# Designing a minibinder for a HEAT repeat protein

The target is a HEAT repeat domain-containing protein from Actinomycetota.

Target sequence: MMLGLERRRLIRALVDGDEAERWAAAQALSGRSDRRTVRSVERILEDGGEDAPRAAAAYVLGFSGEIDAAALLARTLADREESVVVRAYAAEALGHLLQYETVLAEVRAAIRGGLRDPAAEVRFWSAFAAGVLGLQETHPHLVHLADTDGNEIAGWWTVAEEAEWALRVLNGEEDPPLPQRA

Starting binder: MREEIFQELLEEAKDSEENMERVREIYKKAKEEAKNDKEFMKKFLVHSAQILPDEPILFMSAVRILVKFK

The predicted pose of the binder on its target:
């Protein structure tokens, strides 16, 4: 249980903090599933503020355990007017949030769209989510990305390499090795 | 009891955060002990989230062990 003053302090740090303060707040808010906290974080994502707070909000929702947040994350991912960084975090968050859950059609469609997003970072994290969530319908497009998409994501590996990882997961391989690039 | 085993594994993972190979071993053991009990796995997912800002590659390596197939 989180006291109201502590919750407000953490939410304020998420929105107004510098990068280090924002990450510390995101860590402190992660794993907190109380409705008031989750709703406060959802409002940050919905309300059209700065990209960094909204990206951090998507991260927190991914670890909230609140399945109802999946619809907001899916709409965020699918919104091509939304910034690249926020769309990419929404894609990643869906993978974390729904690992042990039924994945509804809106979410499946958003991830399929994310695999075709003009931004490489969004394609990368959508491939992650497709693999983690077992979205077999994405297999043909993951093959396409694995064959063609050499864009490297800073600090990570290429979209093609992530798509290859996702394909191995979809094919039933446990713990496929990570690419050795970064 | 199984709950005690999970708490011990979680504490060991927290003590081993600088050693990715050890964290991966602990997470694999936790997954084997969980036997589809998602509540136990959520504790490890939360642990991985708490180290993500500092060690993104380590986080993603550990998270990917937790992926449930079938």
């Amino acid at each position: 249980m989180m006291l109201g003053l502590e919750r407000r302090r953490l939410i304020r740090a998420l929105v107004d903090g510098d990068e280090a303060e924002r990450w510390a707040a995101a860590q402190a808010l992660s794993g907190r599933s109380d409705r008031r906290t989750v709703r406060s974080v959802e409002r940050i994502l919905e309300d059209g503020g700065e990209d960094a707070p909204r990206a951090a909000a998507a991260y927190v929702l991914g670890f909230s355990g609140e399945i109802d947040a999946a619809a907001l994350l899916a709409r965020t991912l699918a919104d091509r007017e939304e910034s690249v960084v926020v769309r990419a975090y929404a894609a990643e968050a869906l993978g974390h949030l729904l690992q042990y859950e039924t994945v509804l059609a809106e979410v499946r469609a958003a991830i399929r769209g994310g695999l075709r997003d003009p931004a490489a970072e969004v394609r990368f994290w959508s491939a992650f989510a497709a693999g983690v969530l077992g979205l077999q319908e994405t297999h043909p497009h993951l093959v396409h990305l694995a064959d063609t998409d050499g864009n490297e994501i800073a600090g990570w590996w290429t979209v093609a390499e992530e798509a290859e990882w996702a394909l191995r997961v979809l094919n039933g391989e446990e713990d496929p090795p990570l690419p050795q690039r970064a | 009891m199984r709950e005690e085993i999970f708490q011990e594994l979680l504490e060991e993972a927290k003590d081993s955060e600088e050693n990715m190979e050890r964290v991966r071993e602990i997470y694999k053991k936790a997954k084997e002990e969980a036997k589809n009990d998602k509540e136990f796995m959520k504790k490890f997912l939360v642990h991985s989230a708490q180290i993500l800002p500092d060690e993104p590659i380590l986080f993603m390596s550990a998270v990917r062990i937790l992926v449930k197939f079938k």

All structures and binding effects described here come from computer prediction, not laboratory measurement.

## The acidic loop and the edges of the interface

Trial 1 pairs K28E with P56N, and the flag is a large predicted loss of affinity. In the starting design, our first incumbent, binder Lys28 forms a salt bridge with target Asp175, and binder Pro56 rests against target Trp156. The variant cannot be placed reliably on the target. Charge reversal or the loss of a nonpolar contact could be responsible.

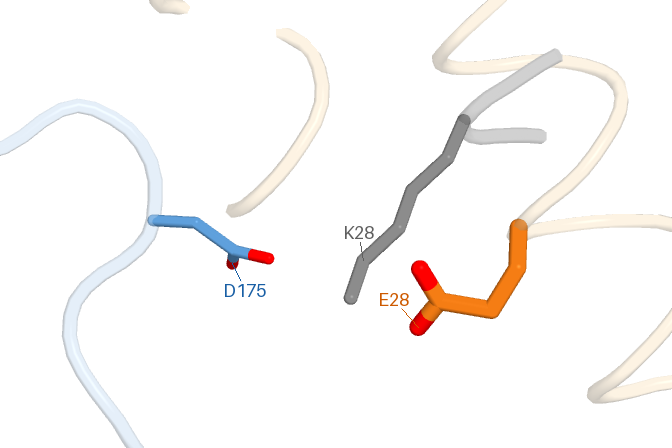
K28E near target Asp175, with the old side chain gray, the new one orange and target residues blue. These views use one predicted model apiece and draw its polar contacts as dashes; the discussion ignores those that don't recur across predictions.

In trial 2, the binder bearing Q50L and D54P is predicted to stick far worse than the incumbent. Binder Gln50 only grazes target Gln27 and Ser30, and binder Asp54 grazes Gln27. Such light contacts hardly explain why the binding mode becomes uncertain, though proline may distort the binder's loop.

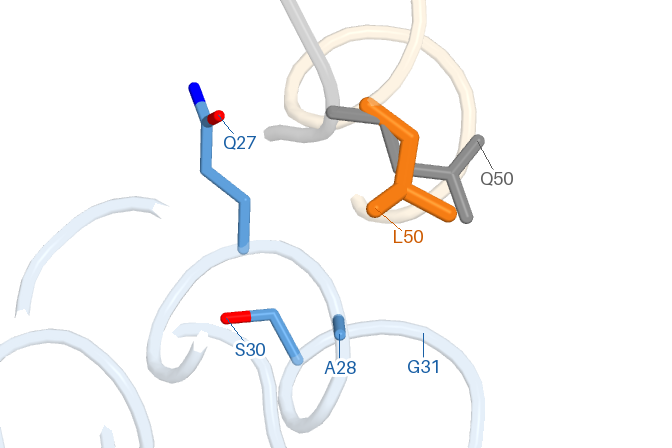
Q50L beside target Gln27, Ala28, Ser30 and Gly31.

Trial 3 introduces M41K, and the binder is expected to hold the target much more loosely. Met41, on binder helix 3, lies against target Tyr100; with lysine, no dependable complex emerges. This design may need methionine's nonpolar contact.

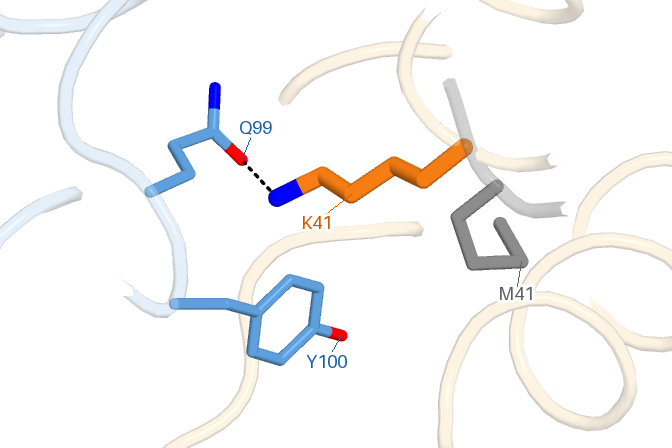
M41K beside target Gln99 and Tyr100.

Trial 4, R24M, is flagged as a predicted affinity loss. Arg24, on binder helix 2, pairs with target Asp175. Methionine cannot make that salt bridge, which may explain why the docking becomes uncertain. The starting design remains the incumbent.

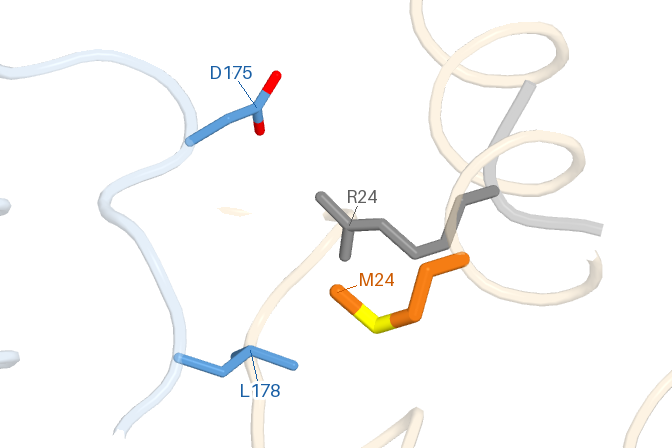
R24M near target Asp175 and Leu178.

## Helix 4 and the loop before it

In trial 5, the binder carrying P53Y and S61Q is predicted to stick better, and it becomes the incumbent. Binder Tyr53 keeps proline's contact with target Gln27, while the longer Gln61 settles against target Leu178, which serine only brushed. Binder Lys31 also gains a salt bridge to target Glu174, and binder Val67 meets target Trp165. Added packing plausibly helps, but the credit belongs to the pair.

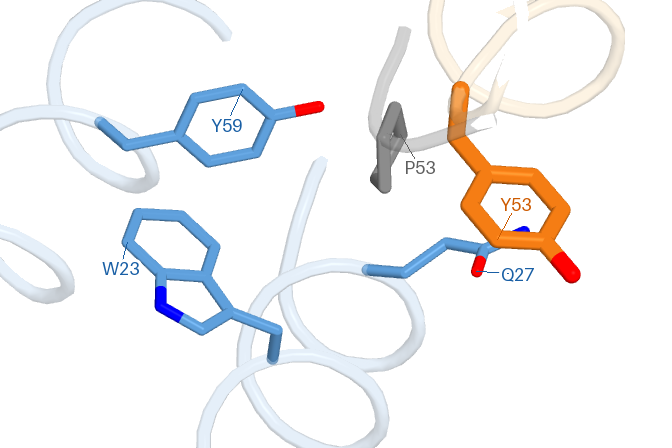
P53Y with target Trp23, Gln27 and Tyr59.

With P56W and L66Y in trial 6, predicted binding is much looser. Binder Pro56 sits against target Trp156, while binder Leu66 now only skims target Gln99 and Tyr100. The variant has no reliable placement, perhaps because a bulky ring crowds one of these sites. Both trials that replace Pro56 fare badly, although neither changes it alone.

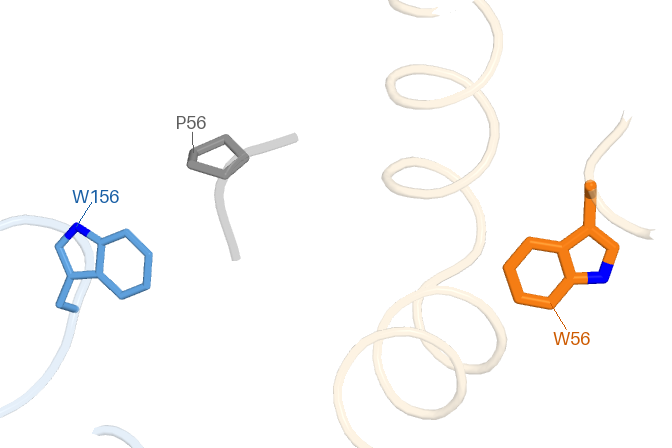
P56W near target Trp156, with the variant overlaid on the earlier design's pose.

## Helix 3

Trial 7, H47F, earns a flag for a large predicted affinity gain and becomes the incumbent. Neither histidine nor phenylalanine at this binder position keeps steady contact with the target, so contacts do not explain the result. The more hydrophobic ring may improve the binder's own packing and steady helix 3.

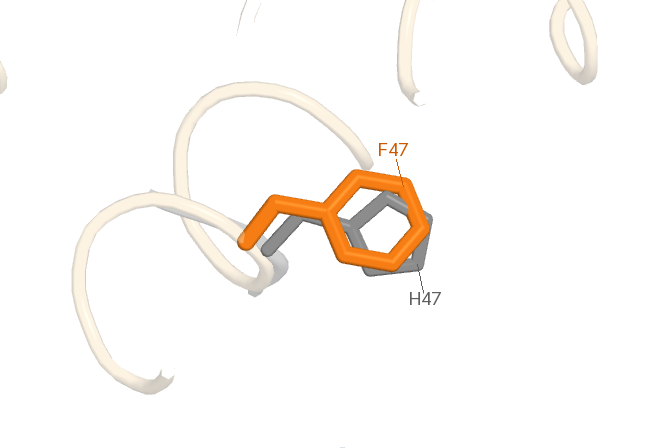
H47F, with no target residue close enough to be drawn.

In trial 8, the binder bearing M41K is predicted to stick better than the incumbent, and replaces it. Binder Lys41 lies against target Tyr100 as methionine did, while binder Val67 loses target Trp165. Lysine's long hydrocarbon stem can cover a ring while leaving its charge in water. The same substitution fared badly in trial 3, so its effect evidently depends on the background, which now includes P53Y, S61Q and H47F.

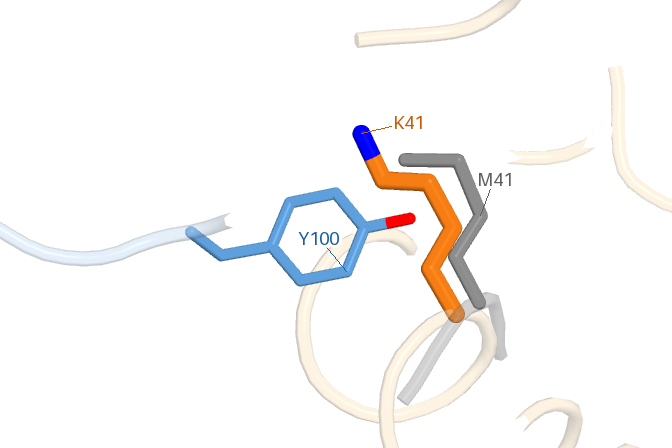
M41K beside target Tyr100.

## The binder's C-terminal stretch and the acidic residues opposite

With R64K in trial 9, the binder is expected to bind about as before, and the incumbent stays. Binder Lys64 retains arginine's salt bridge to target Glu162 and its packing against Trp165 and Leu178, but misses Phe128. A long, positive side chain seems sufficient here.

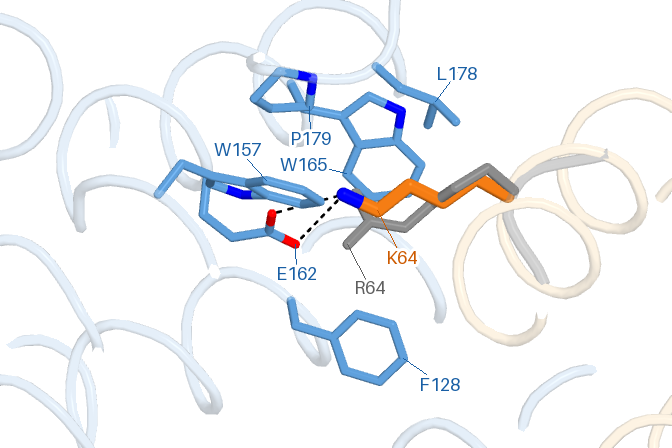
R64K among target Phe128, Trp157, Glu162, Trp165, Leu178 and Pro179.

Trial 10 combines K68E and K70F, and the flag is a large predicted affinity loss. Binder residue 68 trades a salt bridge with target Asp175 for a like-charge encounter. Binder Phe70 still touches target Tyr100, but gives up lysine's packing on Gln99 and its hydrogen bond to the Val132 backbone. Binder Glu8 also ends up near Asp175, while binder Lys38 and Val67 lose target Tyr100 and Val169, respectively. Repulsion and lost hydrogen bonds may both contribute.

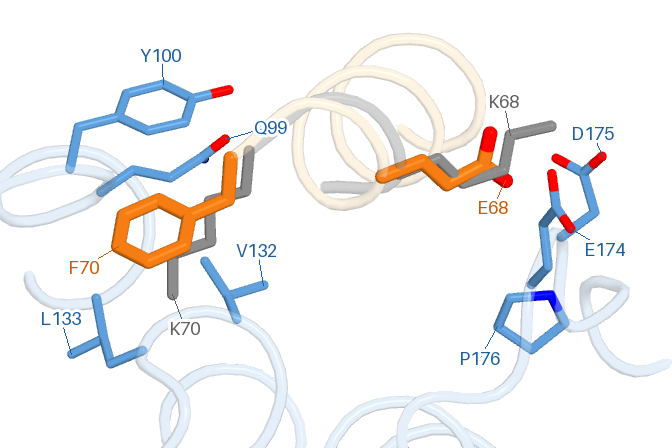
K70F and K68E, with nearby target residues including Gln99, Tyr100, Val132 and Asp175.

## Helix 1 and the loop before helix 3

In trial 11, the binder with E4K and K35D is predicted to stick better, making it the incumbent. Neither position touches the target steadily, before or after. Elsewhere, binder Arg64 switches its salt bridge from target Glu162 to Asp175 and leaves Phe128. Binder Met60 gains target Leu178, binder Val63 loses target His96, and binder Glu8 approaches the like-charged Asp175. These mixed shifts offer no clear explanation, so the benefit is presumably indirect.

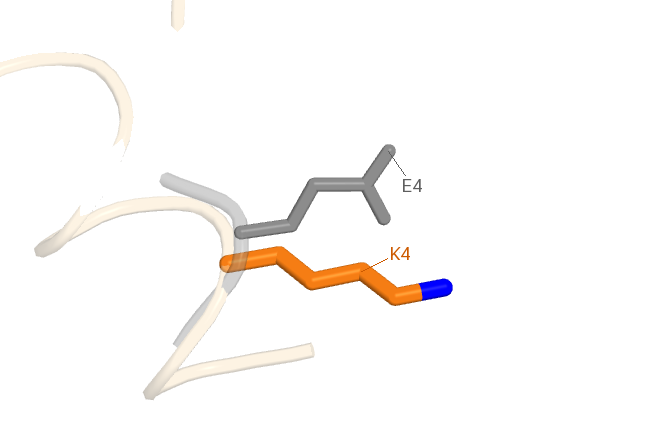
E4K, with no target residue near enough to be shown.

## The central faces of helices 3 and 4

With I57K and R64F in trial 12, the binder is expected to grip far more loosely. Binder Ile57 lies against target Trp156, Trp157 and Arg181, while binder Arg64 pairs with target Asp175 and touches Pro177 and Leu178. No trustworthy complex results. Lysine may be repelled by Arg181, and phenylalanine cannot form a salt bridge; either could matter.

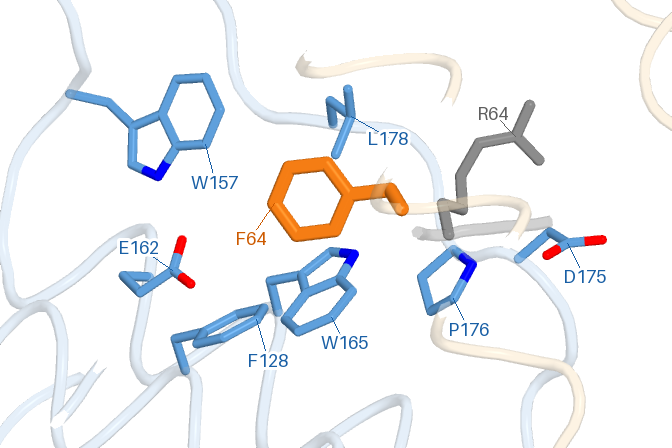
R64F, with surrounding target residues including Phe128, Glu162, Trp165, Asp175 and Leu178.

Trial 13, L45H, is flagged as a large predicted loss of affinity. Binder Leu45 nestles against target Phe63 and His96, and histidine leaves the binder without a convincing placement. A flat, polar ring probably suits this site less than a branched hydrocarbon.

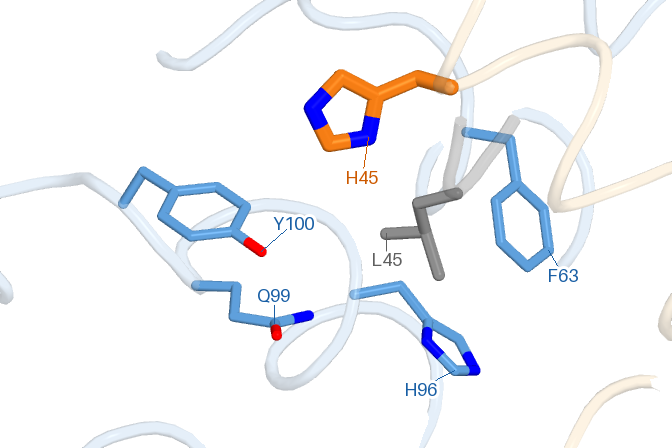
L45H near target Phe63, His96, Gln99 and Tyr100, with the variant superimposed on the earlier design's pose.

In trial 14, the binder bearing V67Y is predicted to stick far worse than the incumbent. Tyrosine keeps valine's contacts with target Val132 and Val169, but binder Lys38 loses its packing and backbone hydrogen bond with target Tyr100, and binder Lys70 no longer packs against target Gln99. The larger ring may nudge the binder away from that loop.

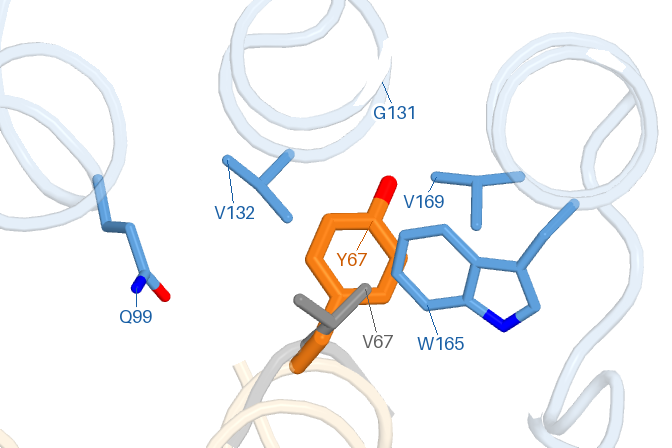
V67Y among target Gln99, Gly131, Val132, Trp165 and Val169.

With K41V in trial 15, modelled binding is much weaker. Valine still touches target Tyr100, but binder Lys38 loses its hydrogen bond to that residue's backbone, and binder Lys42 shifts from Tyr100 to target Glu101. New salt bridges, from binder Lys38 to Glu101 and binder Arg24 to target Asp175, do not compensate. Short, branched valine may fit here less well than flexible lysine or methionine.

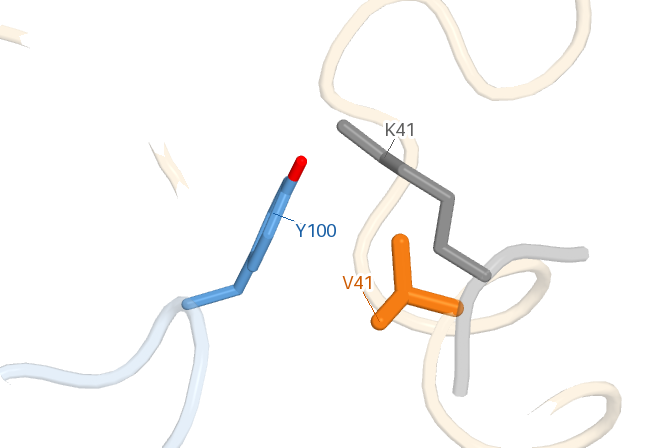
K41V beside target Tyr100.

Trial 16, A49G, is flagged for a large predicted drop in affinity. Binder Ala49 presses its methyl group against target Phe63, and with glycine the docking is uncertain. Glycine removes that group and tends to destabilize helices, so both packing and folding may suffer.

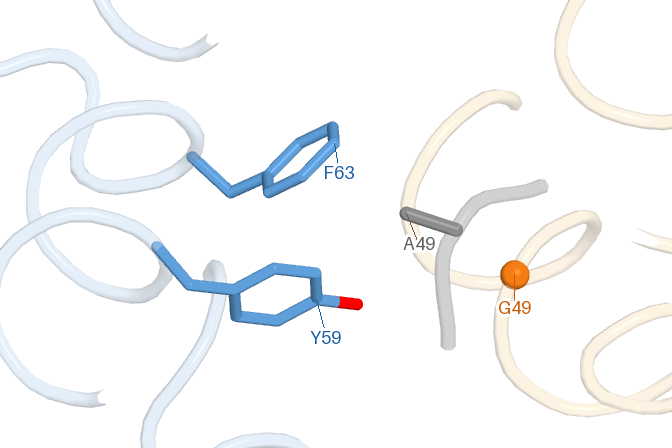
A49G near target Tyr59 and Phe63.

## The whole interface

The best design is the incumbent from trial 11, carrying E4K, K35D, M41K, H47F, P53Y and S61Q. Its complex is confidently modelled, and it is predicted to bind far better than the start.

Final binder: MREKIFQELLEEAKDSEENMERVREIYKKAKEEADNDKEFKKKFLVFSAQILYDEPILFMQAVRILVKFK

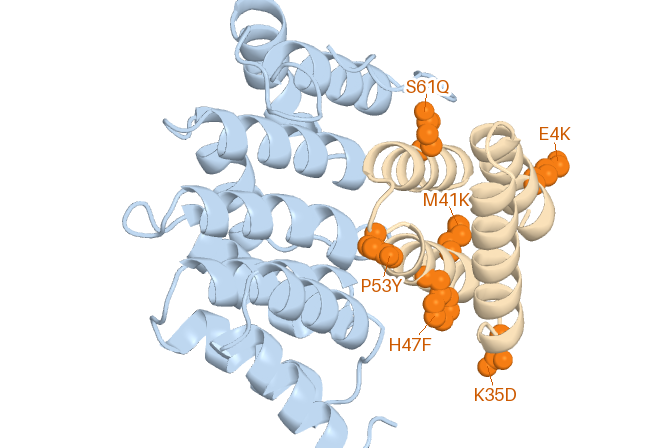
The final complex, with the target pale blue, the binder pale orange and side chains that differ from the start as orange spheres.

## What this target wants

The predictions favor a nonpolar center. On helix 3, binder Leu45, Val46 and Ala49 cover target Phe63. On helix 4, binder Pro56, Ile57, Phe59, Met60 and Val63 meet an aromatic surface that includes target Phe63, Trp125, Phe128, Trp156 and Trp157, while compact Val67 fits against target Val132 and Val169. Positions 46, 59, 60 and 63 are never varied, so their importance rests on modelled contacts alone.

Around that center, the predictions favor long, positive side chains: binder Lys38, Lys41, Lys42 and Lys70 near target Tyr100, and Lys68 plus arginine or lysine at 64 facing the target's acidic residues. Binder Tyr53 and Gln61 are favored as a pair. Phe47 and the Lys4/Asp35 pair help without steady target contact.

The predictions argue against histidine at binder position 45, glycine at 49, tyrosine at 67 and valine at 41. Less certainly, since the evidence comes from paired substitutions, they discourage replacing Pro56 or turning the lysines facing target Asp175 into acids. As M41K shows, a substitution disfavored in one design can be favored once the rest of the binder changes.